Q: What are we designing against? The target is a PIN domain-containing protein from bacteria, part of a family in which many members cut RNA. The binder is a nanobody of 115 residues.
Target sequence: MSCFLDTHITIWLYEKRLDLLSEKAKQYIEKNDLFISPVVKLEIEYLFEIKKIKDNSETICNFLEKTIDLKIEKSSFPEIIKISLNEKWTRDPFDRIIVAHSKLKDYTLISKDKKINKNYFRTLY
Starting nanobody: EVQLVESGGGLVQTGDSLRLSCAASGSISSDSAMAWFRQAPGKQRELVARVLGGNIEDYADFAKVRFTISRDTAKQTVYLQMSSLRPEDTAVYYCAVAGNGQVYWGQGTQVTVSS

Folding the sequences together gives this model.
């Protein structure tokens, strides 16, 4: 099976902050193939640029690729965007695209975000 | 096209048990997420329980002790076993399936719990 990680989960895995994840989320991550939307990489770079995190997106993504086989999912961006137009429950374009990408693939999304959990029921925390 | 049919609702007394069933017609993946939601009069629809791929179960706080979700993948059917029912459990219960990039909903089955 396969799952998506949101941006915060990706960063927490890099920082080894497994204490921030539920036991069910940790078990799911350990048992599944791991993917992120390309927009997660963009959001990581944005967070680095505004000094919210210390390492850039290449460092984080390359480390996770080598250590946990994290992959960037390669679905058509126009198809993802088409679905994202319906995600009106948030003004955060990163969250709209991440949820839309997860819906397109029918993958479980690992996320602690309460709005995402309320609006995408294949979300696990 | 996926169609969902709920059954098992009804009028019961406080303390009773009920088992809701929801059968999906049409093709869904065995990895599809299936869920039960409920909506009481004048309230927003709320998650009761869900089963994700790999048969991972997740429950709302109010449901964790008294309700059990289960799935028969071969029958494309999800169940909700409700026990120790209370008047505040009175609601229309809806089945939902996430698949093919969208969420399918059933028509709902009424559960009424009297004092």
């Amino acid at each position: 099976m396969s799952c998506f990680l949101d941006t915060h989960i990706t960063i927490w895995l890099y920082e080894k902050r497994l204490d921030l994840l539920s036991e069910k989320a940790k078990q799911y991550i350990e048992k599944n193939d791991l993917f992120i939307s390309p927009v997660v990489k963009l959001e990581i770079e944005y967070l680095f640029e505004i000094k919210k995190i210390k390492d850039n997106s290449e460092t984080i993504c390359n480390f996770l690729e080598k250590t946990i086989d994290l992959k960037i999912e390669k679905s058509s961006f126009p198809e993802i965007i088409k679905i994202s137009l319906n995600e009106k429950w948030t003004r955060d374009p990163f969250d709209r695209i991440i949820v839309a990408h997860s819906k397109l693939k029918d993958y479980t999304l690992i996320s602690k975000d309460k709005k995402i959990n309320k609006n995408y029921f294949r979300t696990l925390y | 096209e996926v169609q969902l049919v709920e059954s098992g609702g009804g009028l019961v007394q406080t303390g009773d048990s009920l088992r809701l069933s929801c059968a999906a017609s049409g093709s869904i993946s065995s990895d599809s997420a299936m869920a039960w939601f409920r909506q009481a009069p004048g309230k927003q629809r709320e998650l009761v329980a869900r089963v994700l791929g790999g048969n991972i179960e997740d429950y709302a706080d109010f449901a964790k002790v008294r309700f059990t979700i289960s799935r028969d993948t071969a029958k494309q059917t999800v169940y909700l076993q409700m026990s120790s029912l209370r008047p505040e459990d009175t609601a229309v219960y809806y089945c939902a399936v996430a698949g093919n990039g969208q969420v399918y909903w059933g028509q709902g089955t009424q559960v009424t719990v009297s004092s």
Where does the nanobody end up sitting, and how solid is the evidence?

A: The site combines helix residues Lys24, Gln27, Tyr28, Ile83, Lys103 and Leu104 with loop residues Met1, Asp106 to Thr108 and Phe121 to Leu124. It is greasy in places, with charges of both signs around it. Every structure and every verdict here is computed; nobody has measured binding, so "better" means "predicted better". The starting nanobody has no placement the model trusts.

Q: Start with CDR3. What does Gly101Ala do?

A: It is predicted to be advantageous and becomes the incumbent. With glycine there is no reliable pose to compare. With alanine, the binder's residue 101 rests against the target's Leu104, and its backbone hydrogen-bonds to Asp106. The added methyl group probably suits a greasy neighbour like leucine.

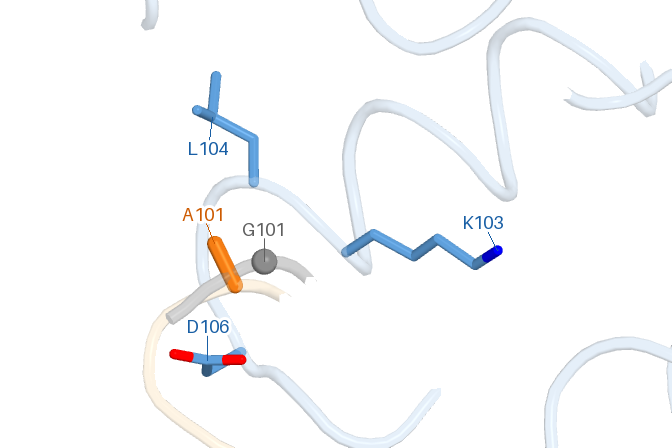
Gly101Ala, with the old side chain in gray, the new one in orange and the target's Lys103, Leu104 and Asp106 in blue. These views use one predicted model apiece and draw its polar contacts as dashes; the text counts only contacts that most of the models share.

Q: Next is CDR1, with Asp31Asn. Same size, no charge.

A: The modelled interaction gets stronger, and asparagine is carried forward. Asp31 touches the target's Met1, and its backbone hydrogen-bonds to Arg122. Asn31 keeps that backbone bond, gives up Met1, and uses its side chain to reach the backbone of Asp106. Losing a negative charge near an acidic residue is a likely benefit.

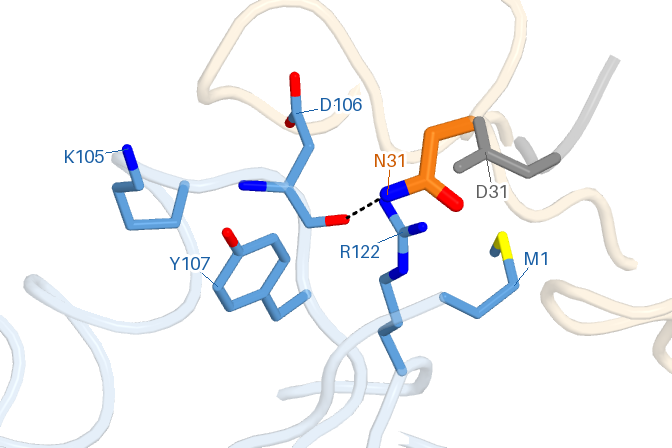
Asp31Asn, shown with Met1, Lys105, Asp106, Tyr107 and Arg122 of the target.

Q: One residue along in CDR1, what about Ser32Ala?

A: This mutation is predicted to be tolerated, with no real change, so the incumbent keeps Ser32. Serine makes only slight contact with the target's Arg122 at this stage, and alanine does the same. With so little contact either way, the hydroxyl seems to have no job in this version of the interface.

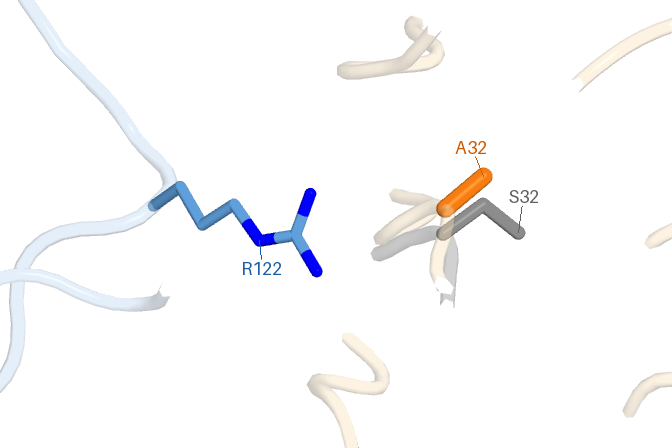
Ser32Ala beside the target's Arg122.

Q: Now two mutations together: Ile56Phe in CDR2 and Ala98Ser in CDR3.

A: A predicted gain, and both enter the incumbent. Ile56 sits against the target's Tyr28; Phe56 covers Tyr28, Lys24 and Leu124. Ala98 touches Phe121 and Arg122 and has a backbone hydrogen bond to Arg122. Ser98 keeps the touching, loses that bond and gains one to Asp106. A broad aromatic ring and a new hydroxyl could each plausibly help, but this round cannot divide the credit.

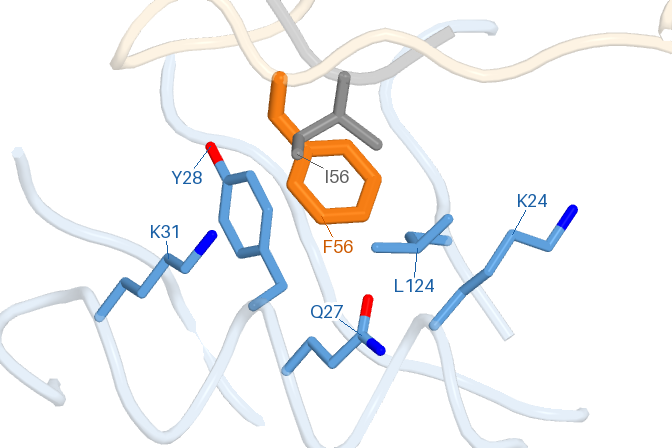
Ile56Phe, shown with Lys24, Gln27, Tyr28, Lys31 and Leu124 of the target.

Q: Staying in CDR2, how does Gly53Leu fare?

A: It is predicted to be strongly damaging, so Gly53 stays. The glycine's backbone hydrogen-bonds to the target's Tyr28. Leu53 loses that bond and leans on Met1 instead. Nearby, Asn31 lets go of Asp106, Leu52 of Leu124 and Asp58 of Lys24. There is probably no room here for a bulky side chain without disturbing its neighbours.

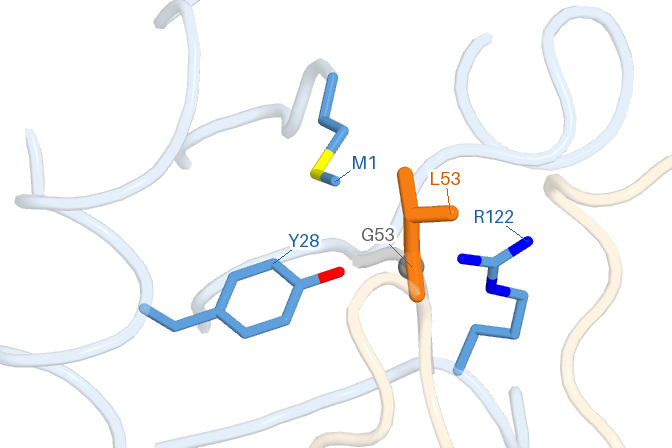
Gly53Leu, shown with Met1, Tyr28 and Arg122 of the target.

Q: And Ala33Arg, back in CDR1?

A: The model expects a large loss, and the incumbent is unchanged. Ala33 nestles against the target's Phe121 and Arg122. With arginine there, the model no longer finds a placement it trusts, so there are no new contacts to read. A long side chain replacing a tiny one is the likely problem.

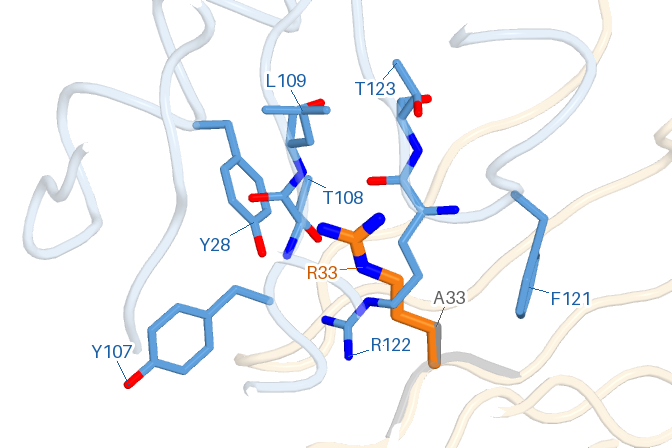
Ala33Arg laid onto the earlier design's pose, near Tyr28, Tyr107, Thr108, Leu109, Phe121, Arg122 and Thr123 of the target.

Q: Then Val103Thr in CDR3, which swaps a methyl for a hydroxyl.

A: It is expected to help, and Thr103 joins the incumbent. Yet valine and threonine both lie against the target's Phe121, and no other contact is seen to change. The two side chains are close in size, and the contacts do not explain the gain.

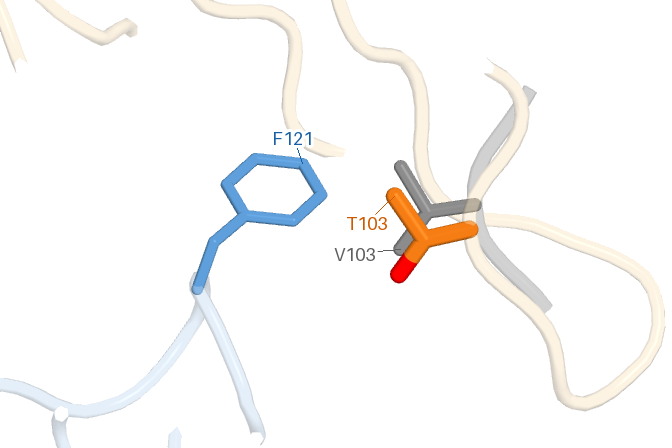
Val103Thr beside the target's Phe121.

Q: Ala96Gly, also in CDR3, removes a single methyl. What follows?

A: The modelled interaction gets weaker, so Ala96 remains. Alanine sits snugly against the target's Phe121, whereas glycine hardly meets it. Asn31 picks up contact with Met1, but that does not make up the difference. Losing a small nonpolar group beside an aromatic ring is a reasonable explanation.

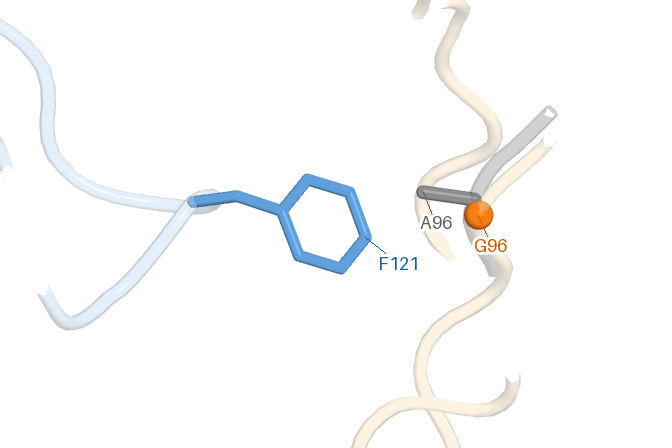
Ala96Gly beside the target's Phe121.

Q: Position 33 again, this time as Ala33Pro?

A: A large predicted loss; the incumbent holds on to Ala33. Its contacts with the target's Phe121 and Arg122 cannot be followed into the variant, because the model again has no dependable pose. Proline carries no charge, so charge cannot be the whole story at this position. Both replacements so far are bulkier than alanine, which may matter more.

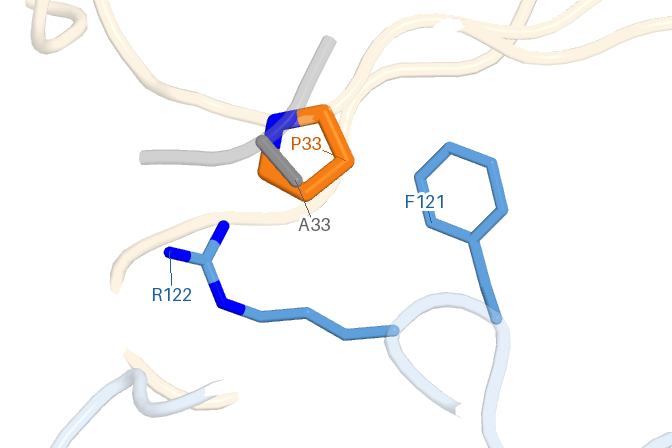
Ala33Pro, shown with the target's Phe121 and Arg122.

Q: What about Gly99Arg in CDR3, placing a positive charge near Asp106?

A: It is predicted to be severely damaging, and Gly99 stays. Glycine only grazes the target's Asp106, and arginine does no better, despite its opposite charge. Around it, Ser32 and Ser98 both lose hydrogen bonds to Asp106, and Ala96 loses Phe121. Asn31 gains Met1, and the backbone of Asn100 gains Asp106. A large side chain here probably upsets the neighbours that do the work.

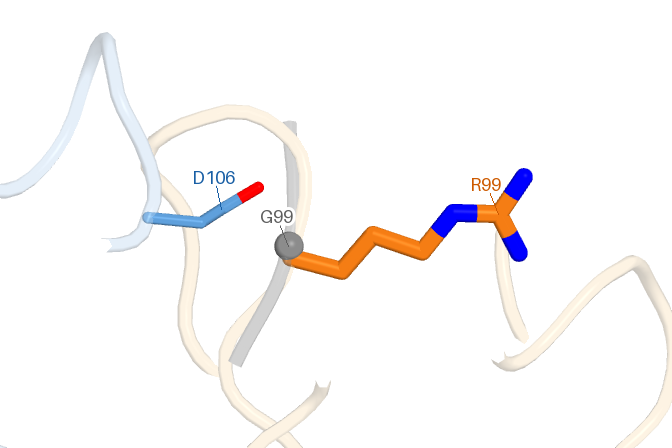
Gly99Arg beside the target's Asp106.

Q: Another pair: Ser32Tyr in CDR1 with Arg50Leu in CDR2.

A: Together they are expected to hurt, and neither is kept. In the incumbent, Ser32 now hydrogen-bonds to the target's Asp106, while the Arg50 side chain bonds to the backbone of Phe121 and Thr123. Tyr32 merely brushes Arg122, and Leu50 touches Phe121 without those bonds. Gly53 also loses its bond to Tyr28. Leucine cannot replace arginine's hydrogen bonds, a likely cost, but the pair leaves the blame unassigned.

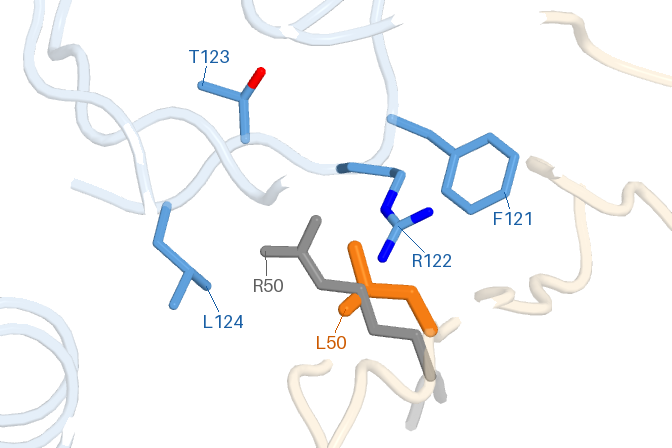
Arg50Leu, shown with Phe121, Arg122, Thr123 and Leu124 of the target.

Q: Does Leu52Tyr in CDR2 make use of a bigger, aromatic side chain?

A: It makes more contacts, yet it is predicted to be highly damaging, and Leu52 stays. Leucine covers the target's Tyr28, Arg122 and Leu124. Tyrosine keeps all three, adds Thr108 and hydrogen-bonds to the backbone of Thr123. Meanwhile Gly53 loses its bond to Tyr28, Phe56 loses Leu124 and Ala101 loses Lys103. The extra bulk probably displaces neighbours that matter more.

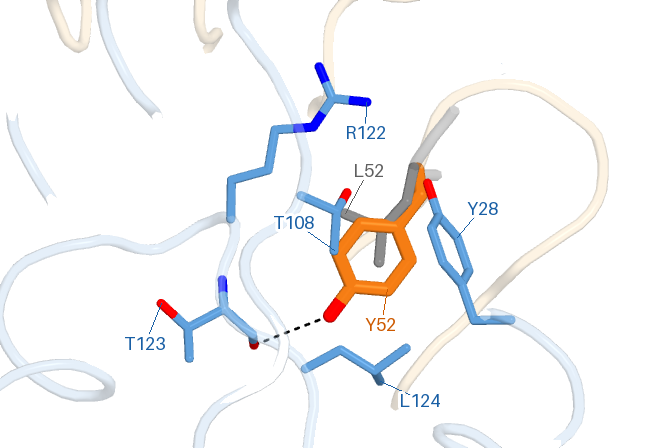
Leu52Tyr, shown with Tyr28, Thr108, Arg122, Thr123 and Leu124 of the target.

Q: Position 31 once more: Asn31Arg?

A: The prediction is essentially level, so the incumbent keeps asparagine. Asn31 now holds the target's Arg122 through its backbone alone. Arg31 keeps that bond, touches Met1 and reaches the backbone of Lys105 with its side chain. Those extras bring no predicted gain; perhaps a positive charge beside Lys105 and Arg122 offsets them.

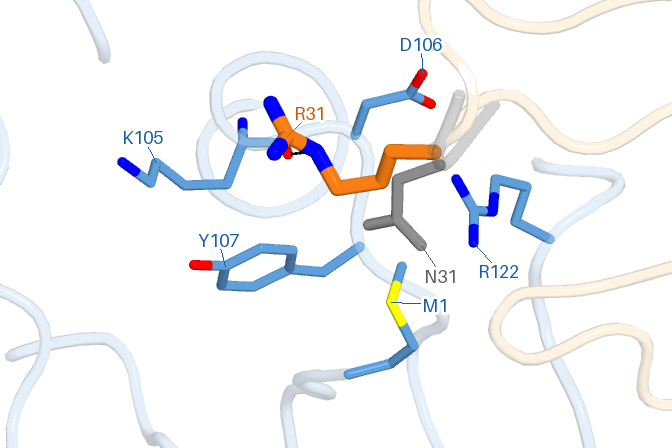
Asn31Arg, shown with Met1, Lys105, Asp106, Tyr107 and Arg122 of the target.

Q: How about Ala96Asn, a larger and polar replacement in CDR3?

A: The model foresees a large loss, and Ala96 is retained. Asparagine scarcely meets the target's Phe121, where alanine sits closely. Ala33 loses Phe121 too, and Ser32 and Ser98 lose their bonds to Asp106. New backbone bonds from Ser98 to Arg122 and from Asn100 to Asp106 do not compensate. A polar group is probably a poor match for that ring.

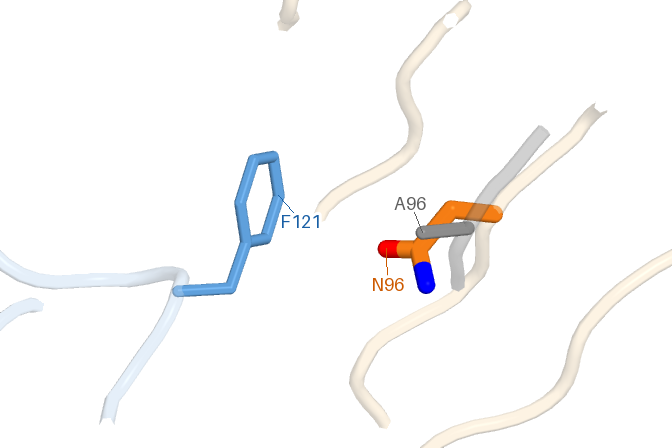
Ala96Asn beside the target's Phe121.

Q: Ala33Phe would put an aromatic ring at position 33. Does that work?

A: It is predicted to be very damaging, so Ala33 stays. Phe33 touches the target's Phe121, Arg122, Thr123 and Leu124, more than alanine does, but the whole pose shifts. The bonds from Asn31 to Arg122, Ser32 to Asp106 and Gly53 to Tyr28 all disappear, while Arg50 gains one to Asn117. As with arginine and proline, the replacement is bulkier than alanine, and that is the likeliest common fault.

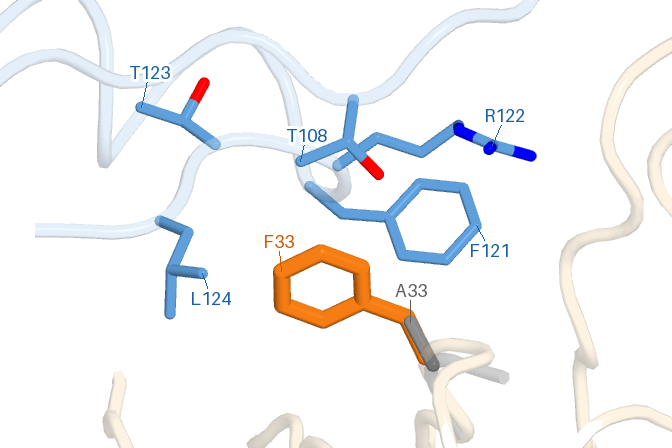
Ala33Phe with the old binder laid onto the new pose, near Thr108, Phe121, Arg122, Thr123 and Leu124 of the target.

Q: And Gly99Asp in CDR3?

A: A severe predicted loss; Gly99 remains in the incumbent. Asp99 puts a negative charge close to the target's Asp106, where glycine only grazes it. Ser32 and Ser98 lose their bonds to Asp106, though Ser98 gains bonds to Arg122. Repulsion may contribute, but arginine fails here too, so any side chain at all may be too much.

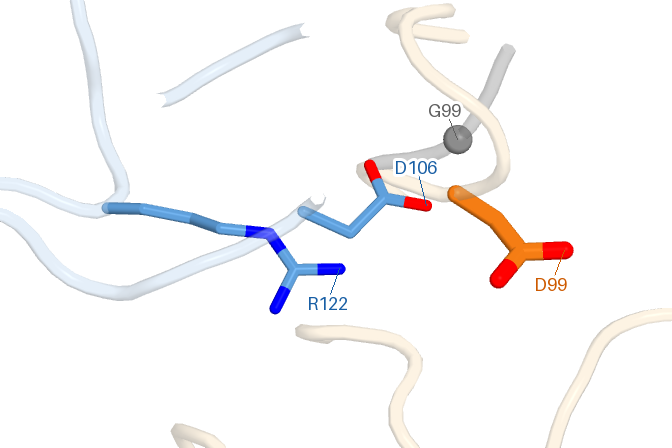
Gly99Asp, shown with the target's Asp106 and Arg122.

Q: So which design stands at the end?

A: The incumbent carrying Asp31Asn, Ile56Phe, Ala98Ser, Gly101Ala and Val103Thr. It is predicted to be far better than the starting nanobody, and its modelled pose is now a confident one.
Final nanobody: EVQLVESGGGLVQTGDSLRLSCAASGSISSNSAMAWFRQAPGKQRELVARVLGGNFEDYADFAKVRFTISRDTAKQTVYLQMSSLRPEDTAVYYCAVSGNAQTYWGQGTQVTVSS

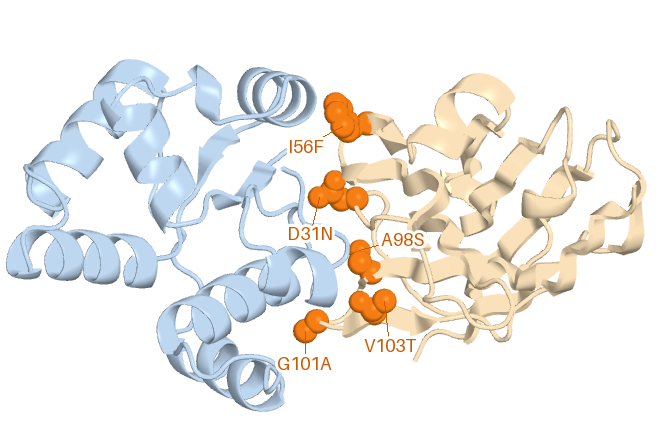
The whole final complex, with the target in pale blue, the binder in pale orange and the changed side chains as orange spheres.

Q: What does this target want from a binder?

A: The predictions favor small residues at the tight spots. Alanine suits positions 33 and 96, against the target's Phe121; everything bulkier at 33 fails, and at 96 both glycine and asparagine lose ground. Glycine is favored at 53, where its backbone holds Tyr28, and at 99, where either charge hurts.

Around them, Leu52 offers a greasy surface of the right size, and Phe56 spreads over Lys24, Tyr28 and Leu124. Ser98 reaches Asp106, though its value was never separated from that of Phe56. Arg50 looks worth keeping for its bonds to the backbone of Phe121 and Thr123, with similar doubt, since it was only changed alongside Ser32. Ala101 touches Ile83 and Lys103, and Thr103 is favored over valine for reasons the contacts don't show. Position 31 does better without a negative charge, but asparagine and arginine come out level.

Avoid bulk at 33, 53 and 99, and don't judge a mutation by its own new contacts: Leu52Tyr and Ala33Phe both gain some, yet are predicted to lose badly as neighbouring bonds break.